# Nanobody variants against DNA polymerase III subunit chi

Target, DNA polymerase III subunit chi from Echinimonadaceae: MAASAHFVLMDQGNDEEQTEGSAPFALAAHLQLAATLCINYQQRGLKLHVLVDSAEQAEFIDDQLFAAPLEQFVPHAQSQFAPRYGAPVMISTSEPTNFVPLLINLSAKGPSNTVKCRHILDLVPTQTDLKQQARDRYRLYQSYGLAPTTGSEQQLPAFN

Starting nanobody, numbered sequentially along the chain: EVQLVESGGGLVQPGGSLRLSCTTSTSISDILRMGWYRQAPGKQRELVASILINGKTRYADSMKGRFTISRDNARNTVFLEMNNLTTEDTAVYYCNADAVGRGVDVANYWGQGTQVTVSS

All structures and binding effects described here were computed, not measured, and may be mistaken.

## CDR3 and CDR2 around target Phe73, Phe66 and Tyr85

Asp98His + Gly103Ser, both in the nanobody's CDR3, was predicted to bind better than the starting design. Position 98 lay against target Phe73 before and after, and position 103 kept its backbone hydrogen bond to target Lys47. A histidine ring may suit an aromatic neighbor better than a carboxylate does, but neither change was tested alone. Both were carried forward as the baseline.

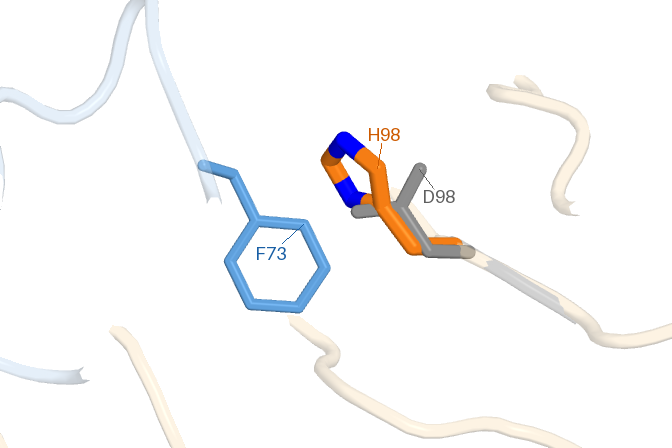
Asp98His beside target Phe73, with the old side chain in gray, the new one in orange and the target in blue. Throughout, dashed lines are the polar contacts of just the one model drawn; the text follows the consensus of the predictions, so the two can differ.

Arg58Tyr + Val100Ile came out far behind in the prediction. In the baseline, CDR2 Arg58 rested on target Phe66 and Ala67 and hydrogen-bonded to their backbone, while CDR3 Val100 touched target Pro83. The variant could not be placed reliably on the target. Tyrosine may be unable to replace arginine's long reach and multiple hydrogen-bond donors, though the larger isoleucine could share the blame.

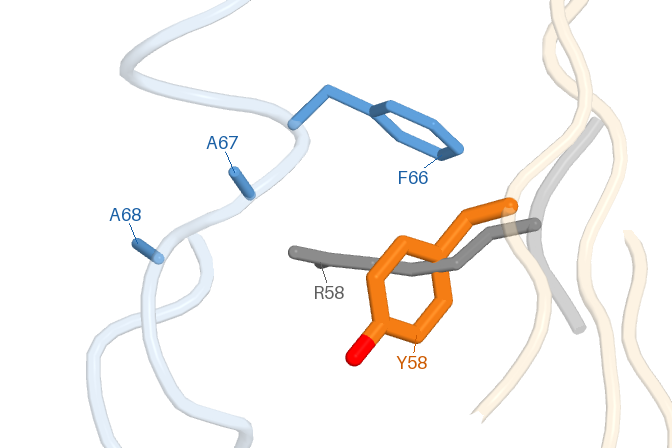
Arg58Tyr with target Phe66, Ala67 and Ala68.

Arg102Leu, in CDR3, was expected to hurt binding. Leucine still met target Tyr85, as arginine had, and binder Asp105 gained a salt bridge to target Lys47. The contacts offered no clear reason for the decline, although arginine's flat, charged end may be a better partner for a tyrosine ring.

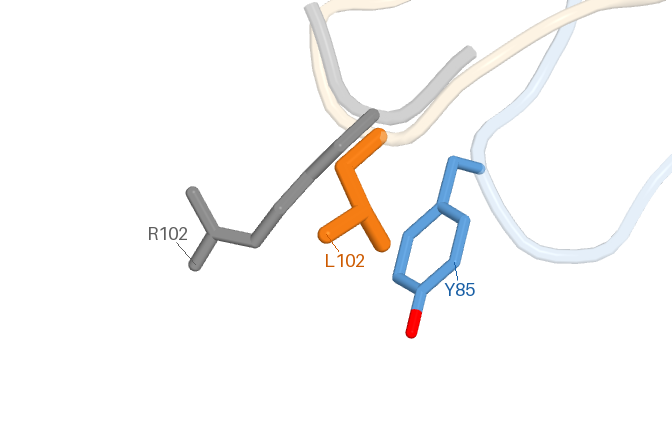
Arg102Leu next to target Tyr85.

## CDR1 and CDR3 at the target's proline-rich loops

Leu32Tyr, in CDR1, was predicted to bind far worse. The leucine sat among target Phe73, Pro75, Pro83 and Ala87, whereas the variant yielded no dependable model of the complex. A large, rigid ring with a polar tip probably fitted this nonpolar site poorly.

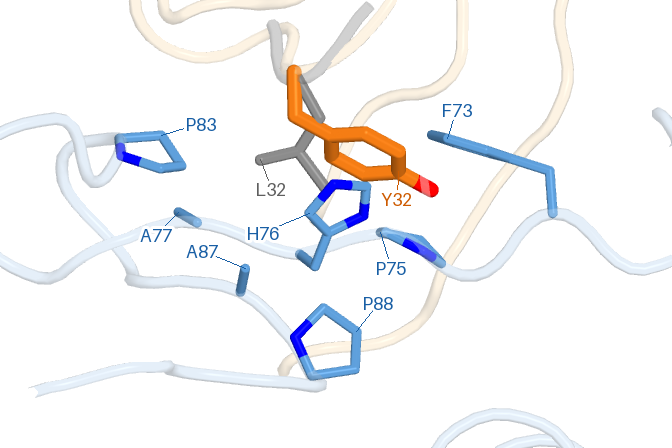
Leu32Tyr among target Phe73, Pro75, Pro83 and Ala87.

Leu32Val, a smaller residue at the same position, came out behind in the prediction. Valine reached target Pro75 and Pro83 but no longer Phe73 or Ala87. Among other shifts, binder Asp30 lost its hydrogen bond to the backbone of target Arg84. Valine was apparently too short to fill the site.

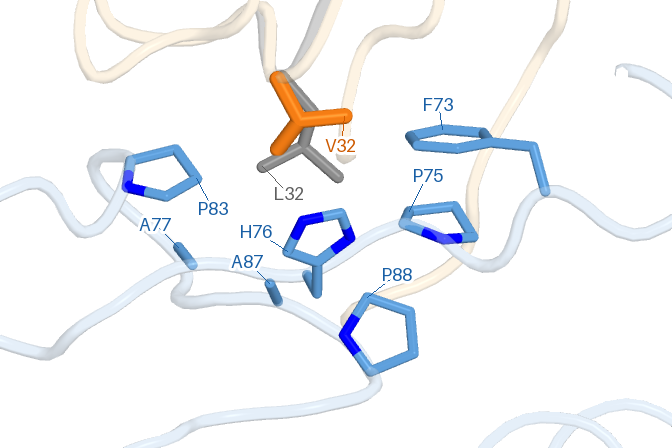
Leu32Val among target Phe73, Pro75, Pro83 and Ala87.

With Leu32Phe + Arg102Gly, predicted binding was far worse. Phenylalanine exchanged contact with target Phe73 for Pro88, and glycine gave up the contact with target Tyr85. Binder Asp30 also lost its whole hold on target Arg84, including a salt bridge. New contacts with target Phe66 and Leu70 did not compensate. The ring may have displaced CDR1, but its effect could not be separated from removal of the arginine.

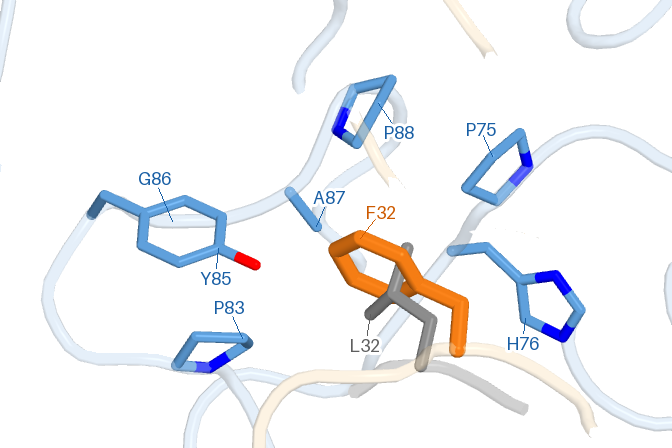
Leu32Phe with target Pro75, Pro83, Ala87 and Pro88.

Val100Thr was predicted to bind worse. This CDR3 change replaced a methyl group with a hydroxyl, trading nonpolar contact with target Pro83 for a hydrogen bond to the backbone of target Gly86. A hydroxyl must shed water to make such a bond, so the gain may not have repaid the lost packing.

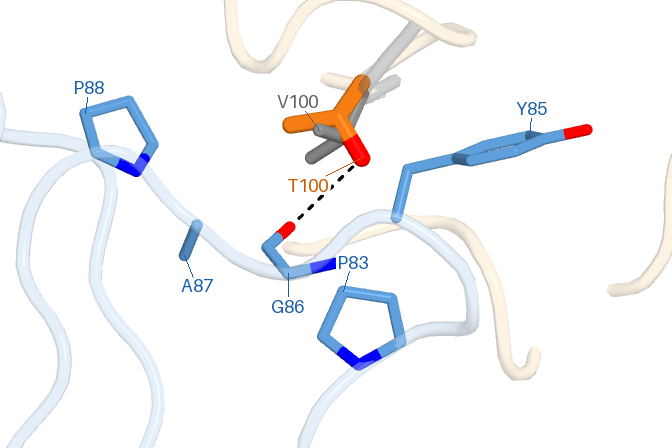
Val100Thr near target Pro83 and Gly86.

Leu32Val + Arg58Asn fell far behind the baseline in the prediction. No trustworthy binding arrangement emerged. Because Leu32Val alone had cost less, the result suggested an added penalty from asparagine, which is probably too short to reach the backbone of target Phe66 and Ala67 as arginine did.

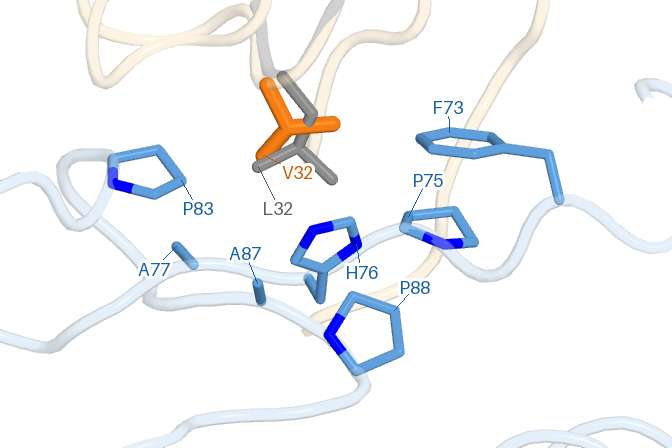
Leu32Val with target Phe73, Pro75, Pro83 and Ala87.

## The surface around target Leu70 and Phe73

Ser50Leu + His98Gln left predicted binding about unchanged and was not kept. CDR2 position 50 stayed peripheral, grazing target Phe66 as serine and target Leu70 as leucine. Glutamine lost histidine's contact with target Phe73 and only brushed Pro75, while binder Val100 parted from target Pro83. Either these contacts were dispensable here or the two changes offset each other.

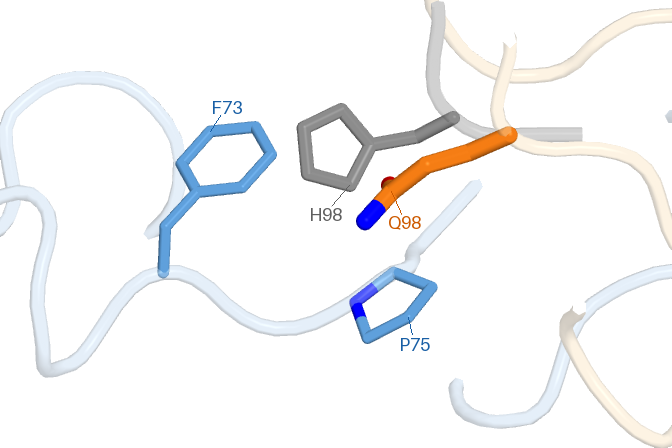
His98Gln near target Phe73 and Pro75.

Arg33Ser, in CDR1, was expected to hurt binding severely. The long arginine side chain had lain against target Phe73, which serine scarcely reached. Binder Asp30 also lost its packing and backbone hydrogen bond with target Arg84, and framework Tyr37 replaced Leu47 against target Leu70. The arginine may therefore both cover the aromatic ring and help position the nanobody.

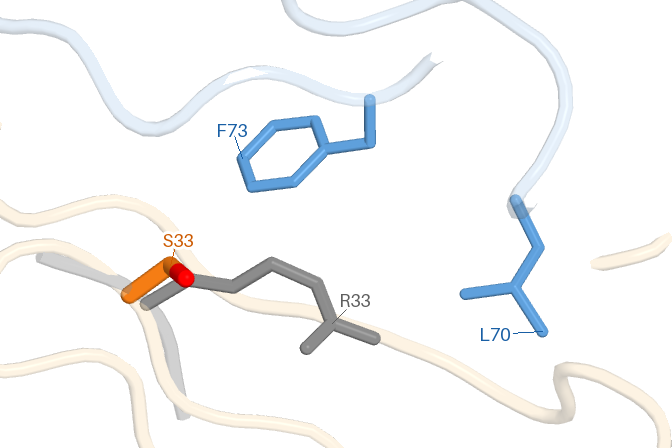
Arg33Ser with target Leu70 and Phe73.

His98Phe came out behind in the prediction. Both rings rested on target Phe73, so the contacts did not explain the difference. Histidine's smaller size or polarity may matter, which would fit the tolerance of glutamine in the earlier paired variant.

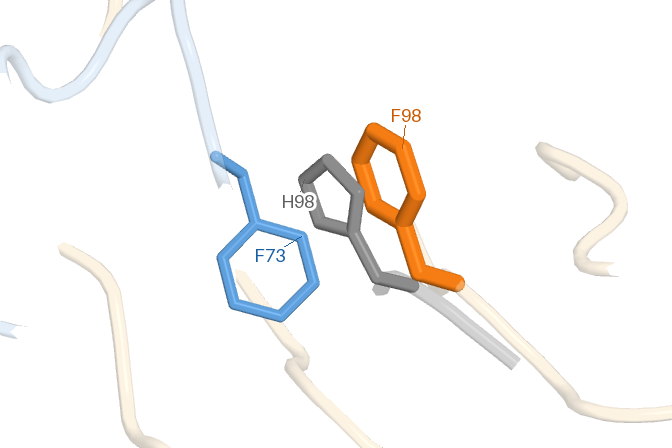
His98Phe beside target Phe73.

## CDR3 along the target's Pro83 to Pro88 loop

Val100His + Val106Ile was predicted to bind worse. Isoleucine preserved the contacts with target Pro75 and Pro88, while histidine left target Pro83 for Tyr85 and a hydrogen bond to the Gly86 backbone. Elsewhere, binder Asp30 and Asn54 lost hydrogen bonds to target Arg84 and Asp62, respectively. The trade at position 100 resembled that in Val100Thr, although either change could have contributed.

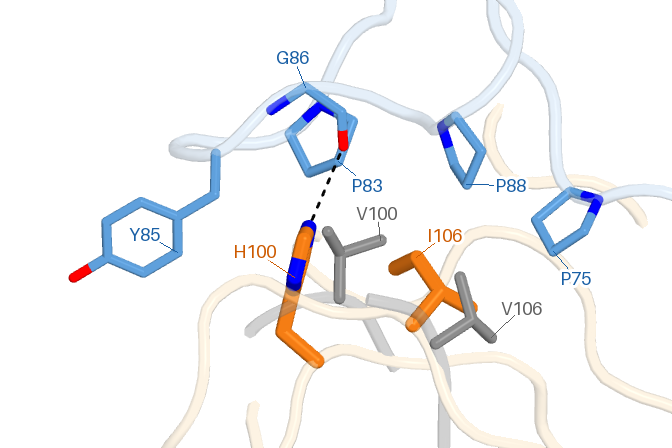
Val100His + Val106Ile with target Pro75, Pro83, Tyr85, Gly86 and Pro88.

Gly101Thr came out ahead in the prediction and joined the baseline. Like glycine, threonine only skimmed target Tyr85, but binder Val100 gained contact with target Gly86 and binder Asp105 formed a salt bridge to target Lys47. Replacing flexible glycine with a branched residue may have steadied CDR3 in a useful shape. The bridge alone did not ensure a benefit, since it had also appeared with Arg102Leu.

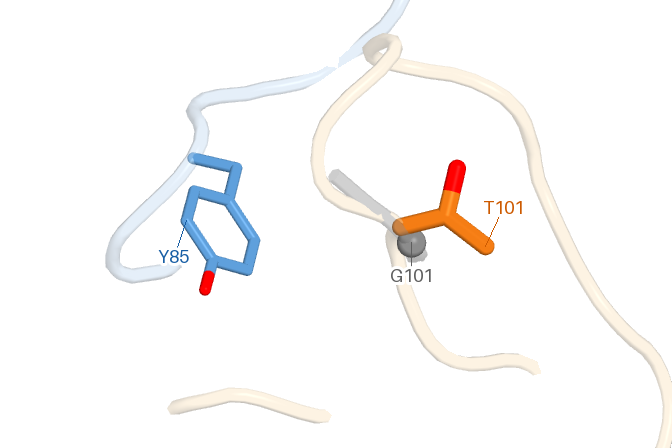
Gly101Thr next to target Tyr85.

## Polar contacts across the three CDRs

Asn54Ser, in CDR2, made no appreciable difference to predicted binding, and the baseline kept asparagine. Serine stayed against target Phe81 but dropped the hydrogen bond to target Asp62. That bond may have been worth little, or its loss was balanced by new contacts, such as binder Leu52 with target His76.

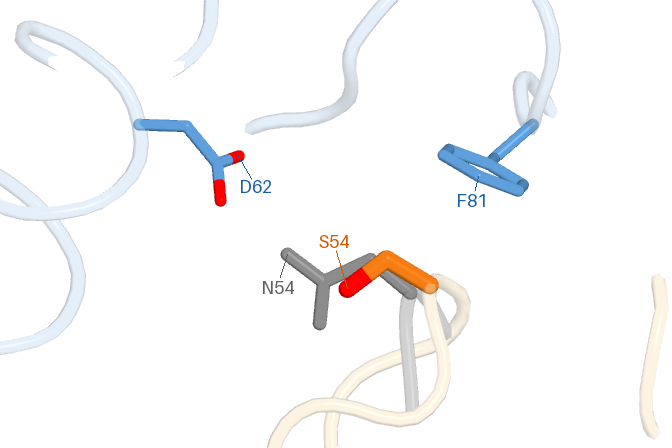
Asn54Ser with target Asp62 and Phe81.

Arg102Lys + Ser103Thr came out level in the prediction and was not adopted. Lysine lay on target Tyr85 without the hydrogen bond that arginine made in this baseline, and position 103 lost its backbone hydrogen bond to target Lys47. Taken with Arg102Leu, this suggested that a long, positive side chain at binder position 102 mattered more than a particular hydrogen bond.

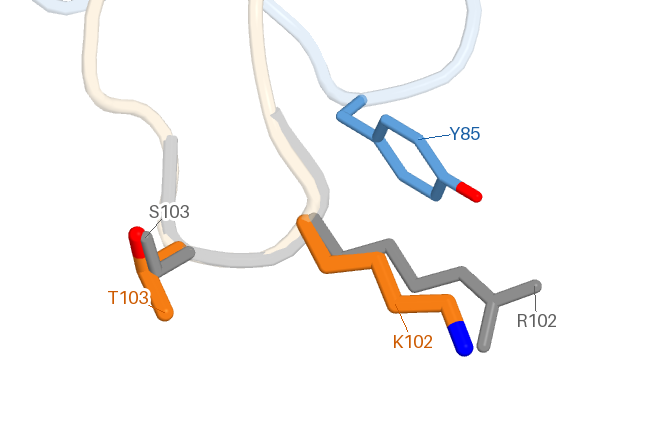
Arg102Lys + Ser103Thr near target Tyr85.

Asp30Thr + Asp105Lys was predicted to bind far worse. The two aspartates, in CDR1 and CDR3, had formed salt bridges with target Arg84 and Lys47, respectively, and the variant could not be positioned with any certainty. Removing one negative charge and reversing the other probably spoiled the match to these basic residues, though the share of each change was unknown.

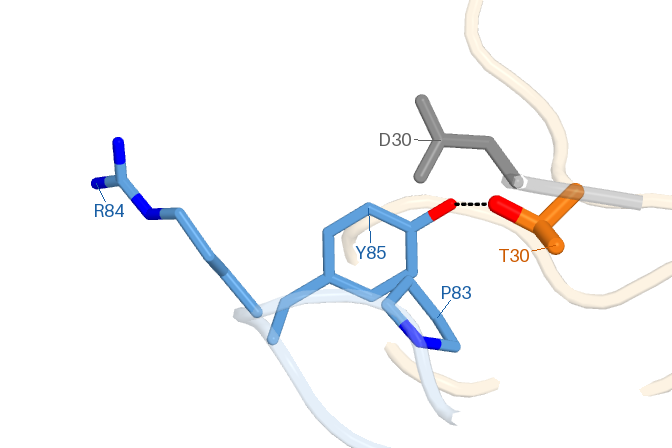
Asp30Thr with target Pro83, Arg84 and Tyr85.

Leu52His + Asn54Ser was expected to help binding, and both CDR2 changes were kept. Histidine retained leucine's contact with target Phe66 and also settled against target His76, hydrogen-bonding to its backbone and side chain. Serine again kept target Phe81 and lost the bond to Asp62. Because Asn54Ser alone had been neutral, the gain most likely came from the histidine, which added polar bonds without giving up packing.

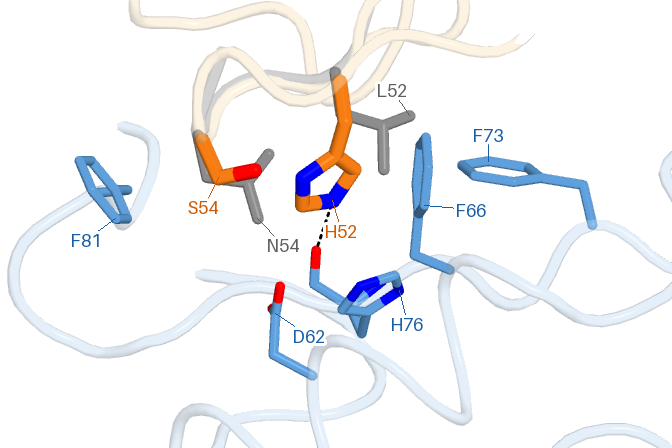
Leu52His + Asn54Ser with target Asp62, Phe66, His76 and Phe81.

## The whole interface

The best design carried Leu52His + Asn54Ser + Asp98His + Gly101Thr + Gly103Ser. It was predicted to bind far better than the starting nanobody, and its interface was modelled with confidence.

Its sequence was: EVQLVESGGGLVQPGGSLRLSCTTSTSISDILRMGWYRQAPGKQRELVASIHISGKTRYADSMKGRFTISRDNARNTVFLEMNNLTTEDTAVYYCNAHAVTRSVDVANYWGQGTQVTVSS

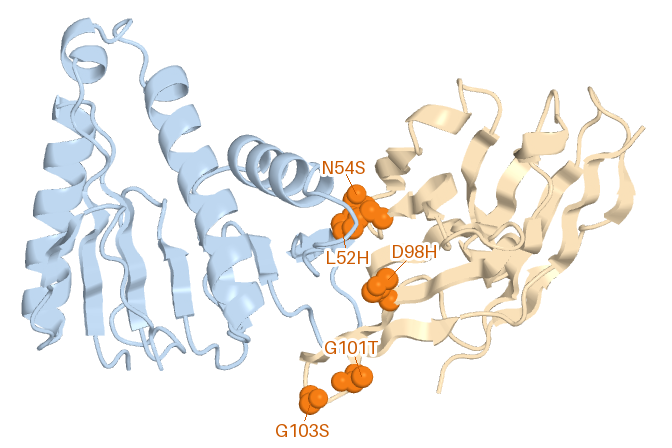
The final complex, with the target in pale blue, the binder in pale orange and side chains that differ from the start as orange spheres.

The predictions favored closely fitted nonpolar side chains against the target's prolines. Binder position 32 did best as leucine, and position 100 as valine. Beside target Phe73, the preferred binder residues were a long arginine at 33 and histidine at 98. Histidine at 52 appeared to suit target Phe66 and His76 by combining packing with hydrogen bonds, while threonine at 101 seemed to help indirectly through loop shape.

Around this center, the favored designs kept binder Asp30 and Asp105 opposite target Arg84 and Lys47, binder Arg58 along the backbone near target Phe66, and a long, positive residue at 102 on target Tyr85. Binder Lys56 formed salt bridges with target Glu59, Asp62 and Asp63, and binder Leu47, Ile53 and Val104 supplied nonpolar contacts, but these four were never varied.

The predictions argued against aromatic or smaller residues at binder position 32, shortening Arg33, phenylalanine at 98 and leucine at 102. On the evidence of paired changes only, they also disfavored replacing Arg58 or the two aspartates. Added hydrogen bonds accompanied a predicted gain where the existing packing survived, as at position 52, and a loss where they replaced it, as at position 100.